# Nanobody substitutions against Csm2

The target is the CRISPR system Cms protein Csm2 from Pseudothermotoga, possibly a single domain of it.

Target sequence: MGGVLMGDNKDARQQQTRGNNNLQENFKAVVRLIEQNEVNYDQLHELAEKIAKDLKLNSTKIRKFYNFAKKIKTMKRLGQEVDLKRDLNRFIAILLYDAGREEDKKKKPIMEEFAEGMRQIAEKVKIHSKLEYAYDVFVDFFEALVAYHRYYQAVKKENEREGSER

Starting nanobody, numbered sequentially along the chain: QVQLQESGGGLVQAGGSLRLSCAASGSDISRHAVTWYRQAPGKQREWVATMFRSGLLLYASSVEGRFTLSRDNAKNTVYLQMNSLKPEDTAVYYCNLDRGPDDYWGQGTQVTVSS

Computed backbone of the complex, before any changes:
């Protein structure tokens, strides 16, 4: 049924992962948006969607870091004592630790790319003059990223099923 | 039946200018992200610039300041104005319409920049 399609030729146009001029530029655009006093949420969501579509990290890994960020927001909403800068430093540390221990040569650059992009965003949030607002924007971006990523993973599985039959 | 048609390529001297067009039919171009890519012989396809549906514009560092995106909604067309062209800009330029799960591509237009 198709012992022919495993060649590298099929994905030459789609294999742009090292250095990832496009993906890192999208992360940098998120940083620029968060610097603003009033963030354009249409632009924020559009960037989250594009990043999610291009990001090759599995959804379990992305959700792990999202859950960390959301837990901090939930604790704050419930009136618990929260130090956002300290918790963002912990987020960055856990992110870099996870990237540093990845040993699979194909997965490591993917995780490092995600970690660097998210670190740049978190660092900008930490120094924002409206820290609580910026943190809420950061969580909103992350939530959109997770949602779009799950959507495009589901679409990818559907296309692979249809492709196998053809 | 979404179709994209690139035009405006050609041969130009270094330092010159060209304007590429990406005309869409079967879809409202203003409702989707439109991206320009380019591919030189023997090289991987390279991202050049994106116009998001929100109006956000992003450019690759190699072209920022020299290339400008614009859109004419009445003509359902996105433009890439290319100024201060260099020999390393020589490539086939493709536009891509990102309709979420489905991507559509034009046929490409050749840009050749001579020394």
């Amino acid at each position: 049924m198709g012992g022919v399609l495993m060649g590298d030729n099929k994905d030459a146009r789609q294999q742009q992962t090292r250095g990832n001029n496009n993906l890192q530029e999208n992360f940098k655009a998120v940083v620029r948006l968060i610097e603003q006093n009033e963030v354009n949420y249409d632009q924020l969501h559009e960037l989250a969607e594009k990043i999610a579509k291009d990001l090759k990290l599995n959804s379990t890994k992305i959700r792990k870091f999202y859950n960390f960020a959301k837990k901090i927001k939930t604790m704050k909403r419930l009136g618990q004592e929260v130090d956002l800068k300290r918790d963002l430093n912990r987020f960055i540390a856990i992110l870099l630790y996870d990237a540093g221990r990845e040993e699979d040569k194909k997965k490591k650059p993917i995780m490092e790319e995600f970690a660097e992009g998210m670190r740049q965003i978190a660092e900008k949030v930490k120094i924002h003059s409206k820290l609580e607002y910026a943190y809420d924007v950061f969580v909103d971006f992350f939530e959109a990223l997770v949602a779009y990523h799950r959507y495009y993973q589901a679409v990818k599985k559907e296309n692979e099923r249809e492709g196998s039959e053809r | 039946q979404v179709q994209l048609q690139e035009s405006g390529g050609g041969l130009v001297q270094a330092g010159g200018s060209l304007r590429l067009s990406c005309a869409a039919s079967g879809s409202d171009i203003s409702r989707h992200a439109v991206t320009w890519y380019r591919q030189a012989p023997g090289k991987q396809r390279e991202w050049v610039a994106t116009m998001f549906r929100s109006g956000l514009l992003l450019y690759a560092s190699s072209v920022e300041g020299r290339f400008t995106l614009s859109r004419d909604n009445a003509k359902n067309t996105v433009y890439l104005q290319m100024n201060s062209l260099k020999p390393e800009d020589t490539a086939v330029y493709y536009c891509n319409l990102d309709r979420g799960p489905d991507d559509y591509w034009g046929q490409g237009t050749q840009v050749t920049v001579s020394s």

Every structure and outcome here is computed, and none rests on a binding measurement.

## Step 1: Phe52Val, Ser54Asn, Leu56Ile

Problem: What do Phe52Val, Ser54Asn and Leu56Ile do together in the nanobody's CDR2?

Solution: Predicted binding is much weaker. Originally, Phe52 rests against target Glu46, Leu47 and Lys50, Ser54 hydrogen-bonds to target Glu46, and Leu56 touches target Gln43 and Leu47. The variant has no reliable pose, and the loss cannot be assigned to one substitution.

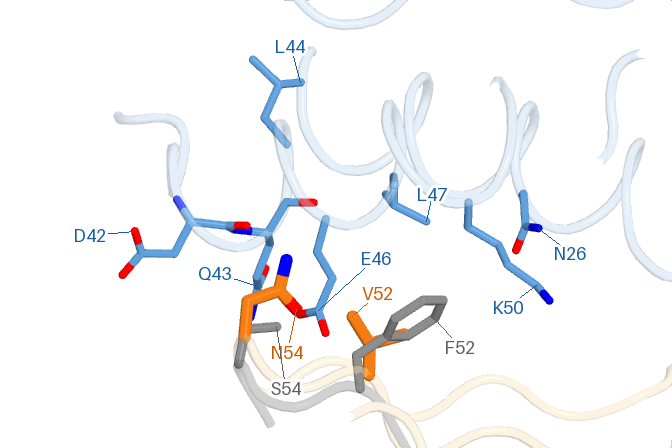
Phe52Val and Ser54Asn on the earlier pose near target Glu46, Leu47 and Lys50, with old side chains gray, new ones orange and target residues blue. The close-ups each come from a single predicted structure, whose polar contacts are dashed; the description keeps to bonds found in a majority of the models.

## Step 2: Phe52Ser

Problem: How does Phe52Ser fare alone?

Solution: It is predicted to impair binding severely, and no dependable complex emerges. Serine is probably too small and polar to replace a ring that covers target Leu47 and the carbon stems of Glu46 and Lys50.

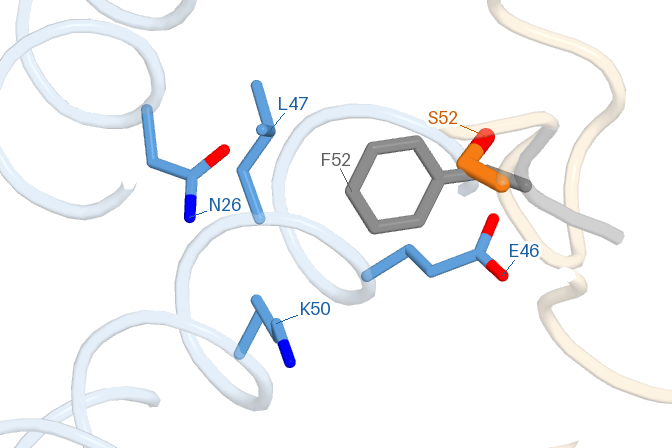
Phe52Ser on the earlier pose, with target Glu46, Leu47 and Lys50.

## Step 3: Ser54Leu

Problem: What follows from Ser54Leu in CDR2?

Solution: The variant comes out far behind in the prediction, with its placement uncertain. Ser54 nestles against target Asp42 and Gln43 while hydrogen-bonding to Glu46, so leucine may crowd a close approach to this helix.

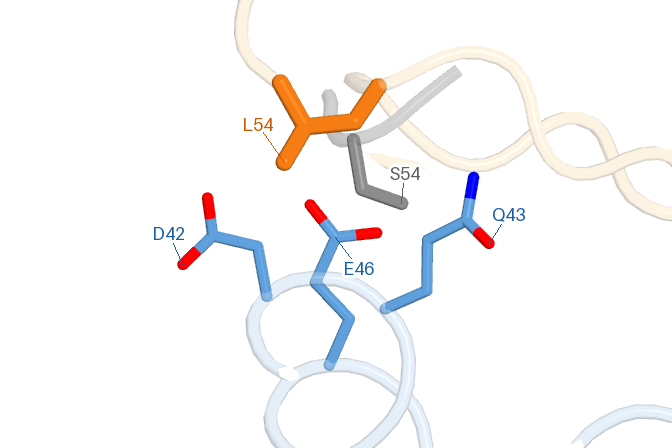
Ser54Leu with target Asp42, Gln43 and Glu46.

## Step 4: Leu56Phe

Problem: How does CDR2 respond to Leu56Phe?

Solution: Predicted binding is weaker. Leu56 lies against target Gln43 and Leu47, whereas the phenylalanine variant cannot be placed reliably. Both side chains are hydrophobic, so the ring's size or shape may be the difficulty.

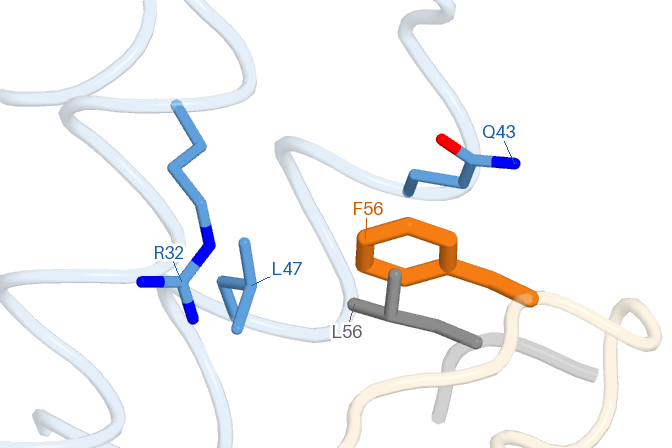
Leu56Phe with target Arg32, Gln43 and Leu47.

## Step 5: Leu58Val

Problem: What is the effect of Leu58Val in CDR2?

Solution: It is predicted to improve binding, and this variant becomes the current lead. Leu58 touches target Ala29, while Val58 touches both Ala29 and Glu25. The pose shifts, and binder Ser54 loses its packing against target Asp42. The shorter side chain may let the nanobody settle more comfortably against the helix bearing Ala29.

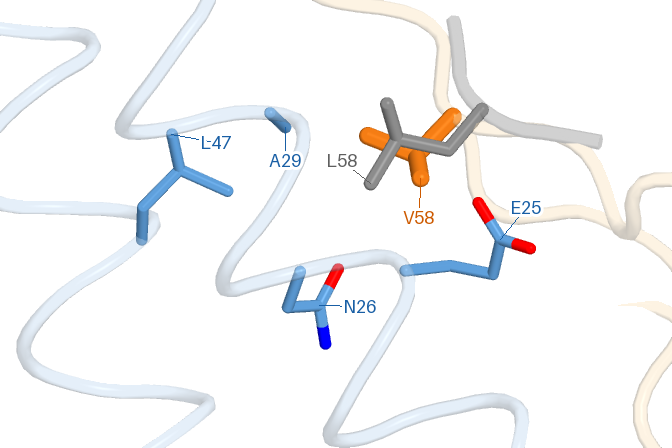
Leu58Val with target Glu25, Asn26, Ala29 and Leu47.

## Step 6: Ser54Gly

Problem: With Val58 carried forward, what does Ser54Gly do?

Solution: Predicted binding is much weaker, with no trustworthy pose. Ser54 hydrogen-bonds to target Glu46 through both backbone and side chain. Glycine removes the whole side chain and adds flexibility, which may unsettle the loop's grip.

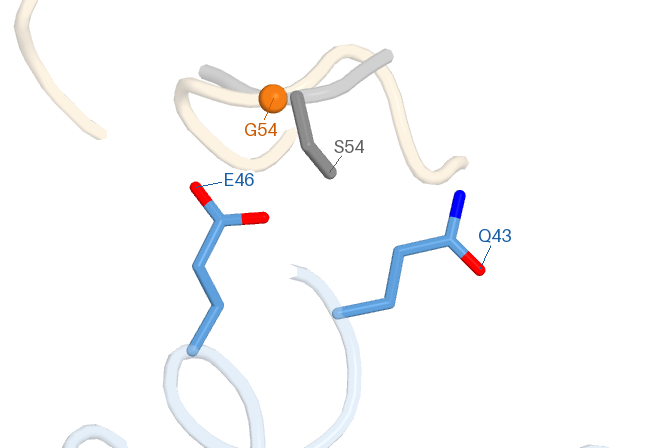
Ser54Gly on the earlier pose, with target Gln43 and Glu46.

## Step 7: Tyr59Phe, Asp98Tyr, Asp102Asn

Problem: How does Tyr59Phe in CDR2 combine with Asp98Tyr and Asp102Asn in CDR3?

Solution: The combination comes out far behind in the prediction and has no reliable pose. In the current lead, Tyr59 grazes target Glu25, Asp102 grazes target Lys53, and Asp98 forms salt bridges with target Lys50 and Lys53. Losing those bridges is a plausible cause, though Asp98Tyr is not tested alone.

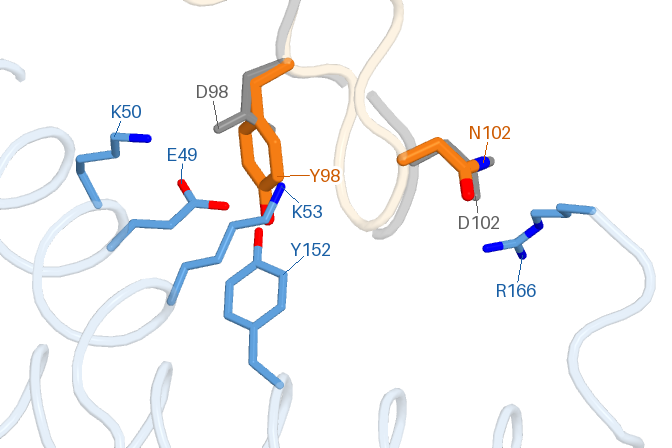
Asp98Tyr and Asp102Asn on the earlier pose, with target Glu49, Lys50 and Lys53.

## Step 8: Arg53Pro, Ser54Gly, Gly100Ser

Problem: What happens with Arg53Pro and Ser54Gly in CDR2, plus Gly100Ser in CDR3?

Solution: Together they are predicted to impair binding. The nanobody adopts a different pose, giving up the bonds from Arg53 and Ser54 to target Glu46. Instead, Pro53 brushes target Glu25 and the Gly54 backbone bonds to it. Ser100 has no lasting contact, where the Gly100 backbone bonds to target Lys53. The new contacts apparently do not make up for the old.

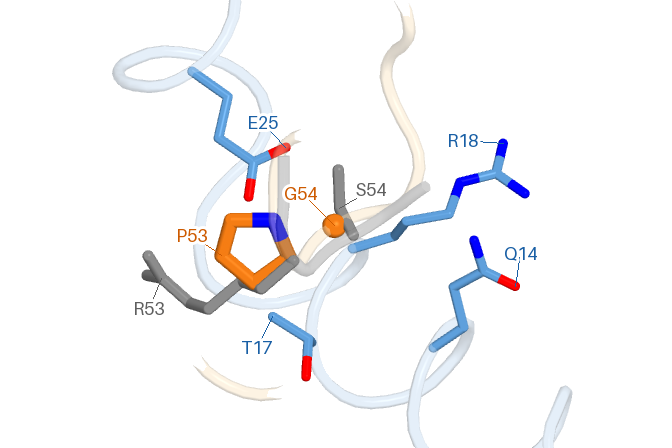
Ser54Gly and Arg53Pro, with the earlier binder laid onto the new pose, near target Arg18 and Glu25.

## Step 9: Arg53Tyr

Problem: What does Arg53Tyr do to the current lead?

Solution: Predicted binding becomes much weaker, and the complex is uncertain. Binder Arg53 meets target Glu46 with packing, a backbone hydrogen bond and a salt bridge. Tyrosine lacks the charge and flexibility that probably suit this acidic patch.

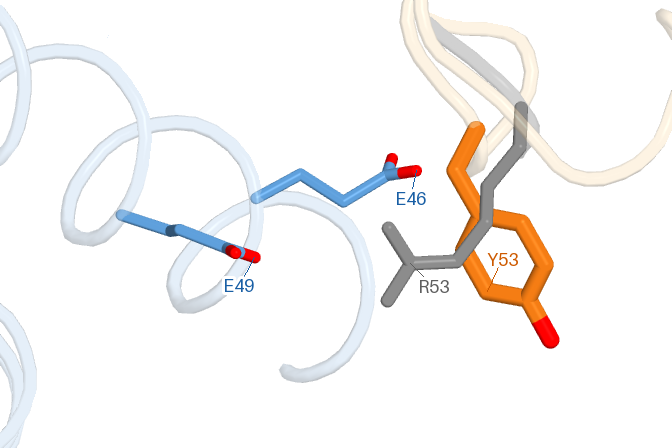
Arg53Tyr on the earlier pose, with target Glu46 and Glu49.

## Step 10: Phe52Leu, Leu56Asp, Gly100Ser

Problem: How do Phe52Leu, Leu56Asp and Gly100Ser fare together?

Solution: They come out far behind in the prediction, without a dependable pose. Phe52 and Leu56 both cover target Leu47, so removing the ring and introducing a charge could each hurt. Any effect on the bond from the Gly100 backbone to target Lys53 cannot be separated out.

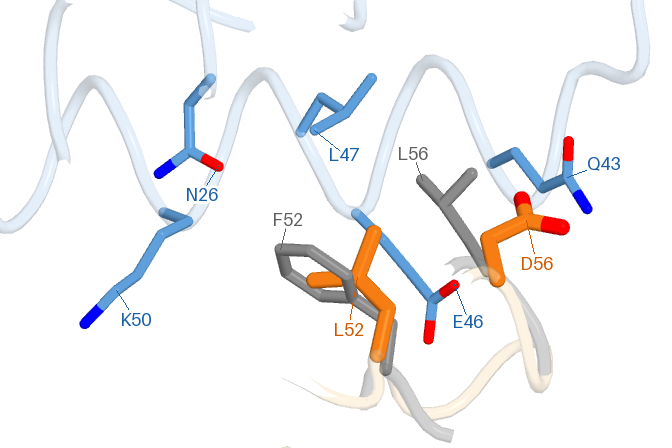
Phe52Leu and Leu56Asp on the earlier pose, with target Gln43, Leu47 and Lys50.

## Step 11: Phe52Tyr, Arg53Lys, Ser54Ala

Problem: What results from Phe52Tyr, Arg53Lys and Ser54Ala in CDR2?

Solution: Predicted binding is weaker. In a different pose, Tyr52 keeps the phenylalanine's contacts, reaches target Ala29 and hydrogen-bonds to target Asn26. Ala54 lacks serine's hydroxyl but bonds through its backbone to target Gln43 and Glu46. Binder Lys53 keeps the packing and backbone bond to target Glu46 but loses arginine's salt bridge. That loss may outweigh the gains, although no substitution is isolated here.

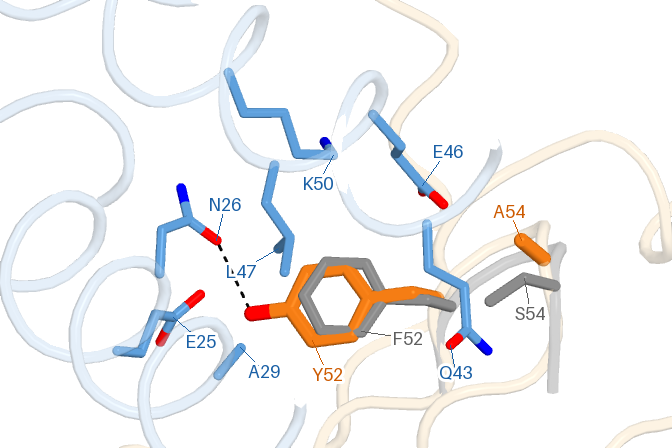
Phe52Tyr and Ser54Ala, with the earlier binder laid onto the new pose, near target Asn26, Gln43 and Glu46.

## Step 12: Leu56Gln

Problem: What is the effect of Leu56Gln?

Solution: It is predicted to impair binding sharply, leaving no credible pose. Glutamine puts a polar amide where leucine meets target Gln43 and Leu47. Taken with Leu56Phe, this suggests that the site needs both hydrophobic character and a leucine-like shape.

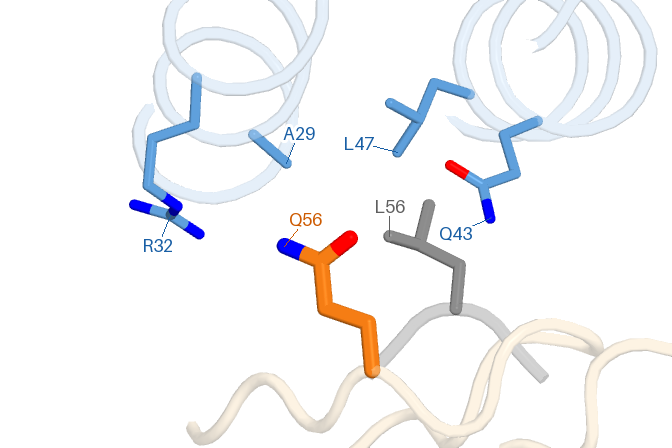
Leu56Gln with target Ala29, Gln43 and Leu47.

## Step 13: Arg53Asn, Gly100Leu, Pro101Tyr

Problem: How does Arg53Asn combine with Gly100Leu and Pro101Tyr in CDR3?

Solution: The variant comes out far behind in the prediction and cannot be placed reliably. Asparagine cannot reproduce the salt bridge from Arg53 to target Glu46. Bulk also arrives where Gly100 bonds to target Lys53 and Pro101 touches target Val155, so either loop could be responsible.

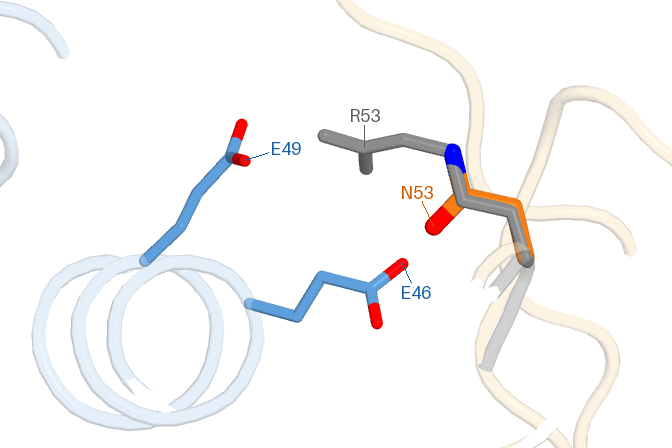
Arg53Asn on the earlier pose, with target Glu46 and Glu49.

## Step 14: Ser54Ala

Problem: What does Ser54Ala do by itself?

Solution: Predicted binding is stronger, making this the current lead. Serine's side-chain bond to target Glu46 disappears, but Ala54 packs against target Asp42 and Gln43, and its backbone bonds to Gln43 as well as Glu46. The pose shifts, and binder Pro101 leaves target Val155.

The hydroxyl is therefore dispensable in the model. Given the leucine and glycine results, a methyl group seems small enough to fit while steadying the loop. This also shifts suspicion in step 11 toward the other substitutions.

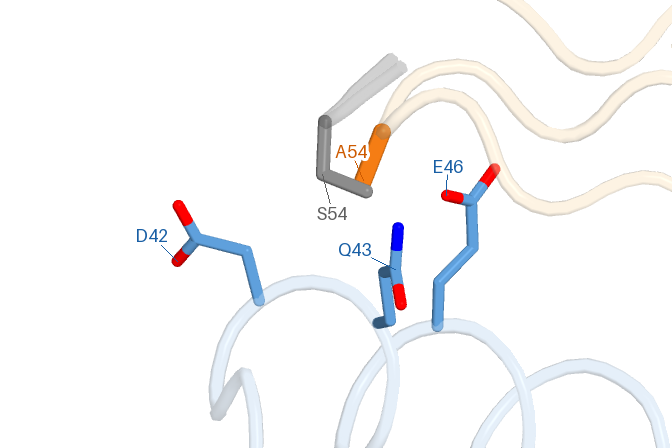
Ser54Ala with target Asp42, Gln43 and Glu46.

## Step 15: Phe52Asp

Problem: With Ala54 and Val58 retained, how does Phe52Asp fare?

Solution: It is predicted to impair binding greatly, and no reliable pose is found. Although target Lys50 could offer a charge partner, aspartate would also sit near target Glu46 and Leu47. Like serine, it probably cannot replace the ring's broad packing surface.

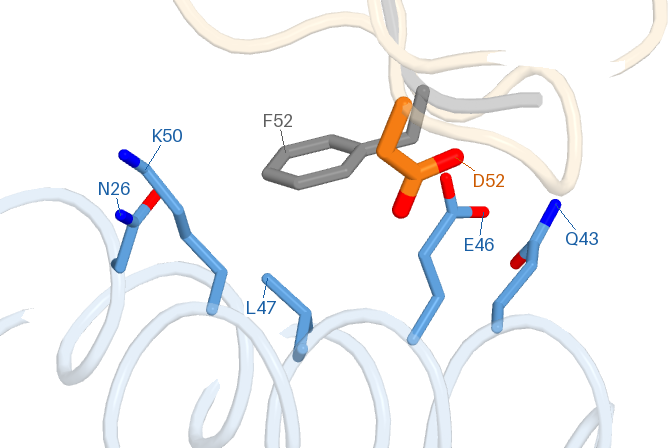
Phe52Asp on the earlier pose, with target Glu46, Leu47 and Lys50.

## Step 16: Phe52Tyr, Gly100Tyr, Asp102Arg

Problem: What follows from Phe52Tyr together with Gly100Tyr and Asp102Arg in CDR3?

Solution: This variant comes out ahead in the prediction and becomes the current lead, in a different pose. Tyr52 preserves the ring's packing, adds target Ala29 and hydrogen-bonds to target Asn26. Tyr100 trades glycine's backbone bond to target Lys53 for packing against target Arg18, Lys53, Tyr152 and Val155. Arg102 touches target Gln16, whereas Asp102 has no lasting partner.

The broader contact surface may explain the gain, but credit belongs to the group. Since Tyr52 and Ala54 coexist here, Arg53Lys looks the likeliest cost in step 11.

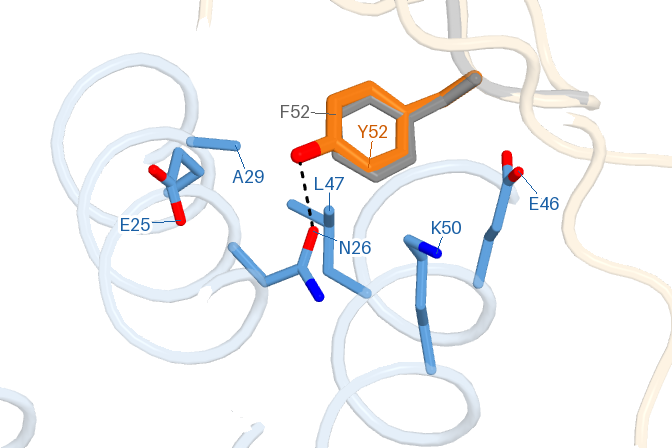
Phe52Tyr, with the earlier binder laid onto the new pose, near target Asn26, Ala29, Glu46, Leu47 and Lys50.

## Step 17: Tyr104Phe

Problem: What does Tyr104Phe do at the end of CDR3?

Solution: Predicted binding is essentially unchanged, so the current lead keeps Tyr104. Tyrosine touches target Gln16, whereas phenylalanine makes no steady contact, and binder Arg102 also lets go of Gln16. These contacts with a target loop apparently contribute little.

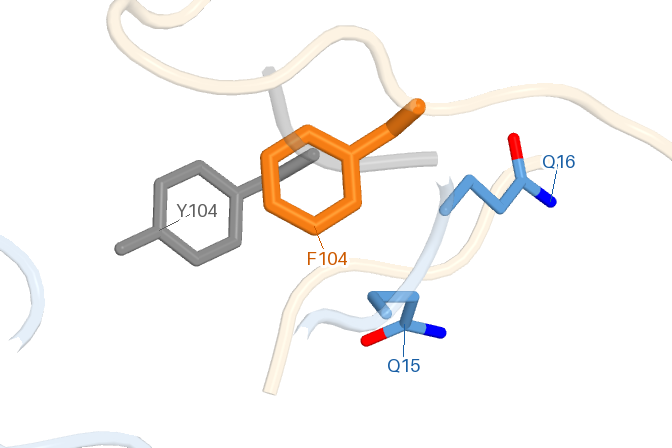
Tyr104Phe with target Gln15 and Gln16.

## What the predictions favor

The best design comes from step 16 and carries Phe52Tyr, Ser54Ala, Leu58Val, Gly100Tyr and Asp102Arg. Its predicted binding is much stronger than the starting nanobody's, and its interface is modelled with confidence.

Final sequence: QVQLQESGGGLVQAGGSLRLSCAASGSDISRHAVTWYRQAPGKQREWVATMYRAGLLVYASSVEGRFTLSRDNAKNTVYLQMNSLKPEDTAVYYCNLDRYPRDYWGQGTQVTVSS

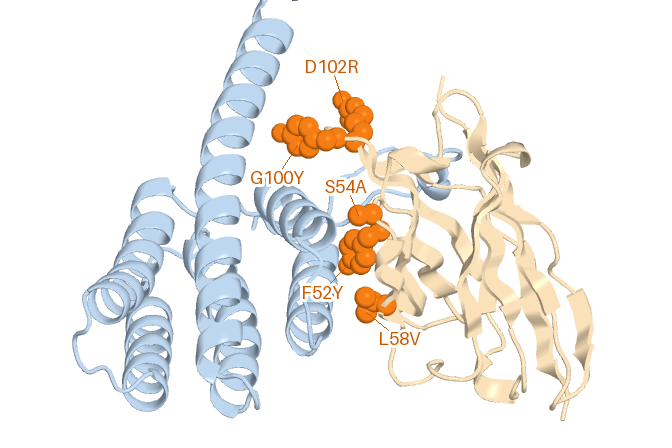
The final complex, with the target pale blue, the binder pale orange and side chains that differ from the start as orange spheres.

The predictions favor a CDR2 fitted closely to the target helices bearing Ala29 and Leu47. Binder position 52 suits an aromatic ring, with tyrosine also reaching target Asn26. Position 53 suits arginine, which in the final model holds target Glu46 and forms a salt bridge with Glu49. Alanine is favored at 54, allowing backbone bonds to target Gln43 and Glu46, with leucine at 56 and valine at 58 against target Ala29.

In CDR3, the favored design pairs binder Asp98 with target Arg18 and Lys50, and binder Asp103 with target Arg18, while Tyr100 supplies broad packing. These features are not tested singly, nor are the framework bonds from binder Tyr37 to target Asn22 and binder Glu64 to target Arg32.

The predictions argue against small polar or acidic residues at binder position 52, replacing Arg53, glycine or leucine at 54, and phenylalanine or glutamine at 56.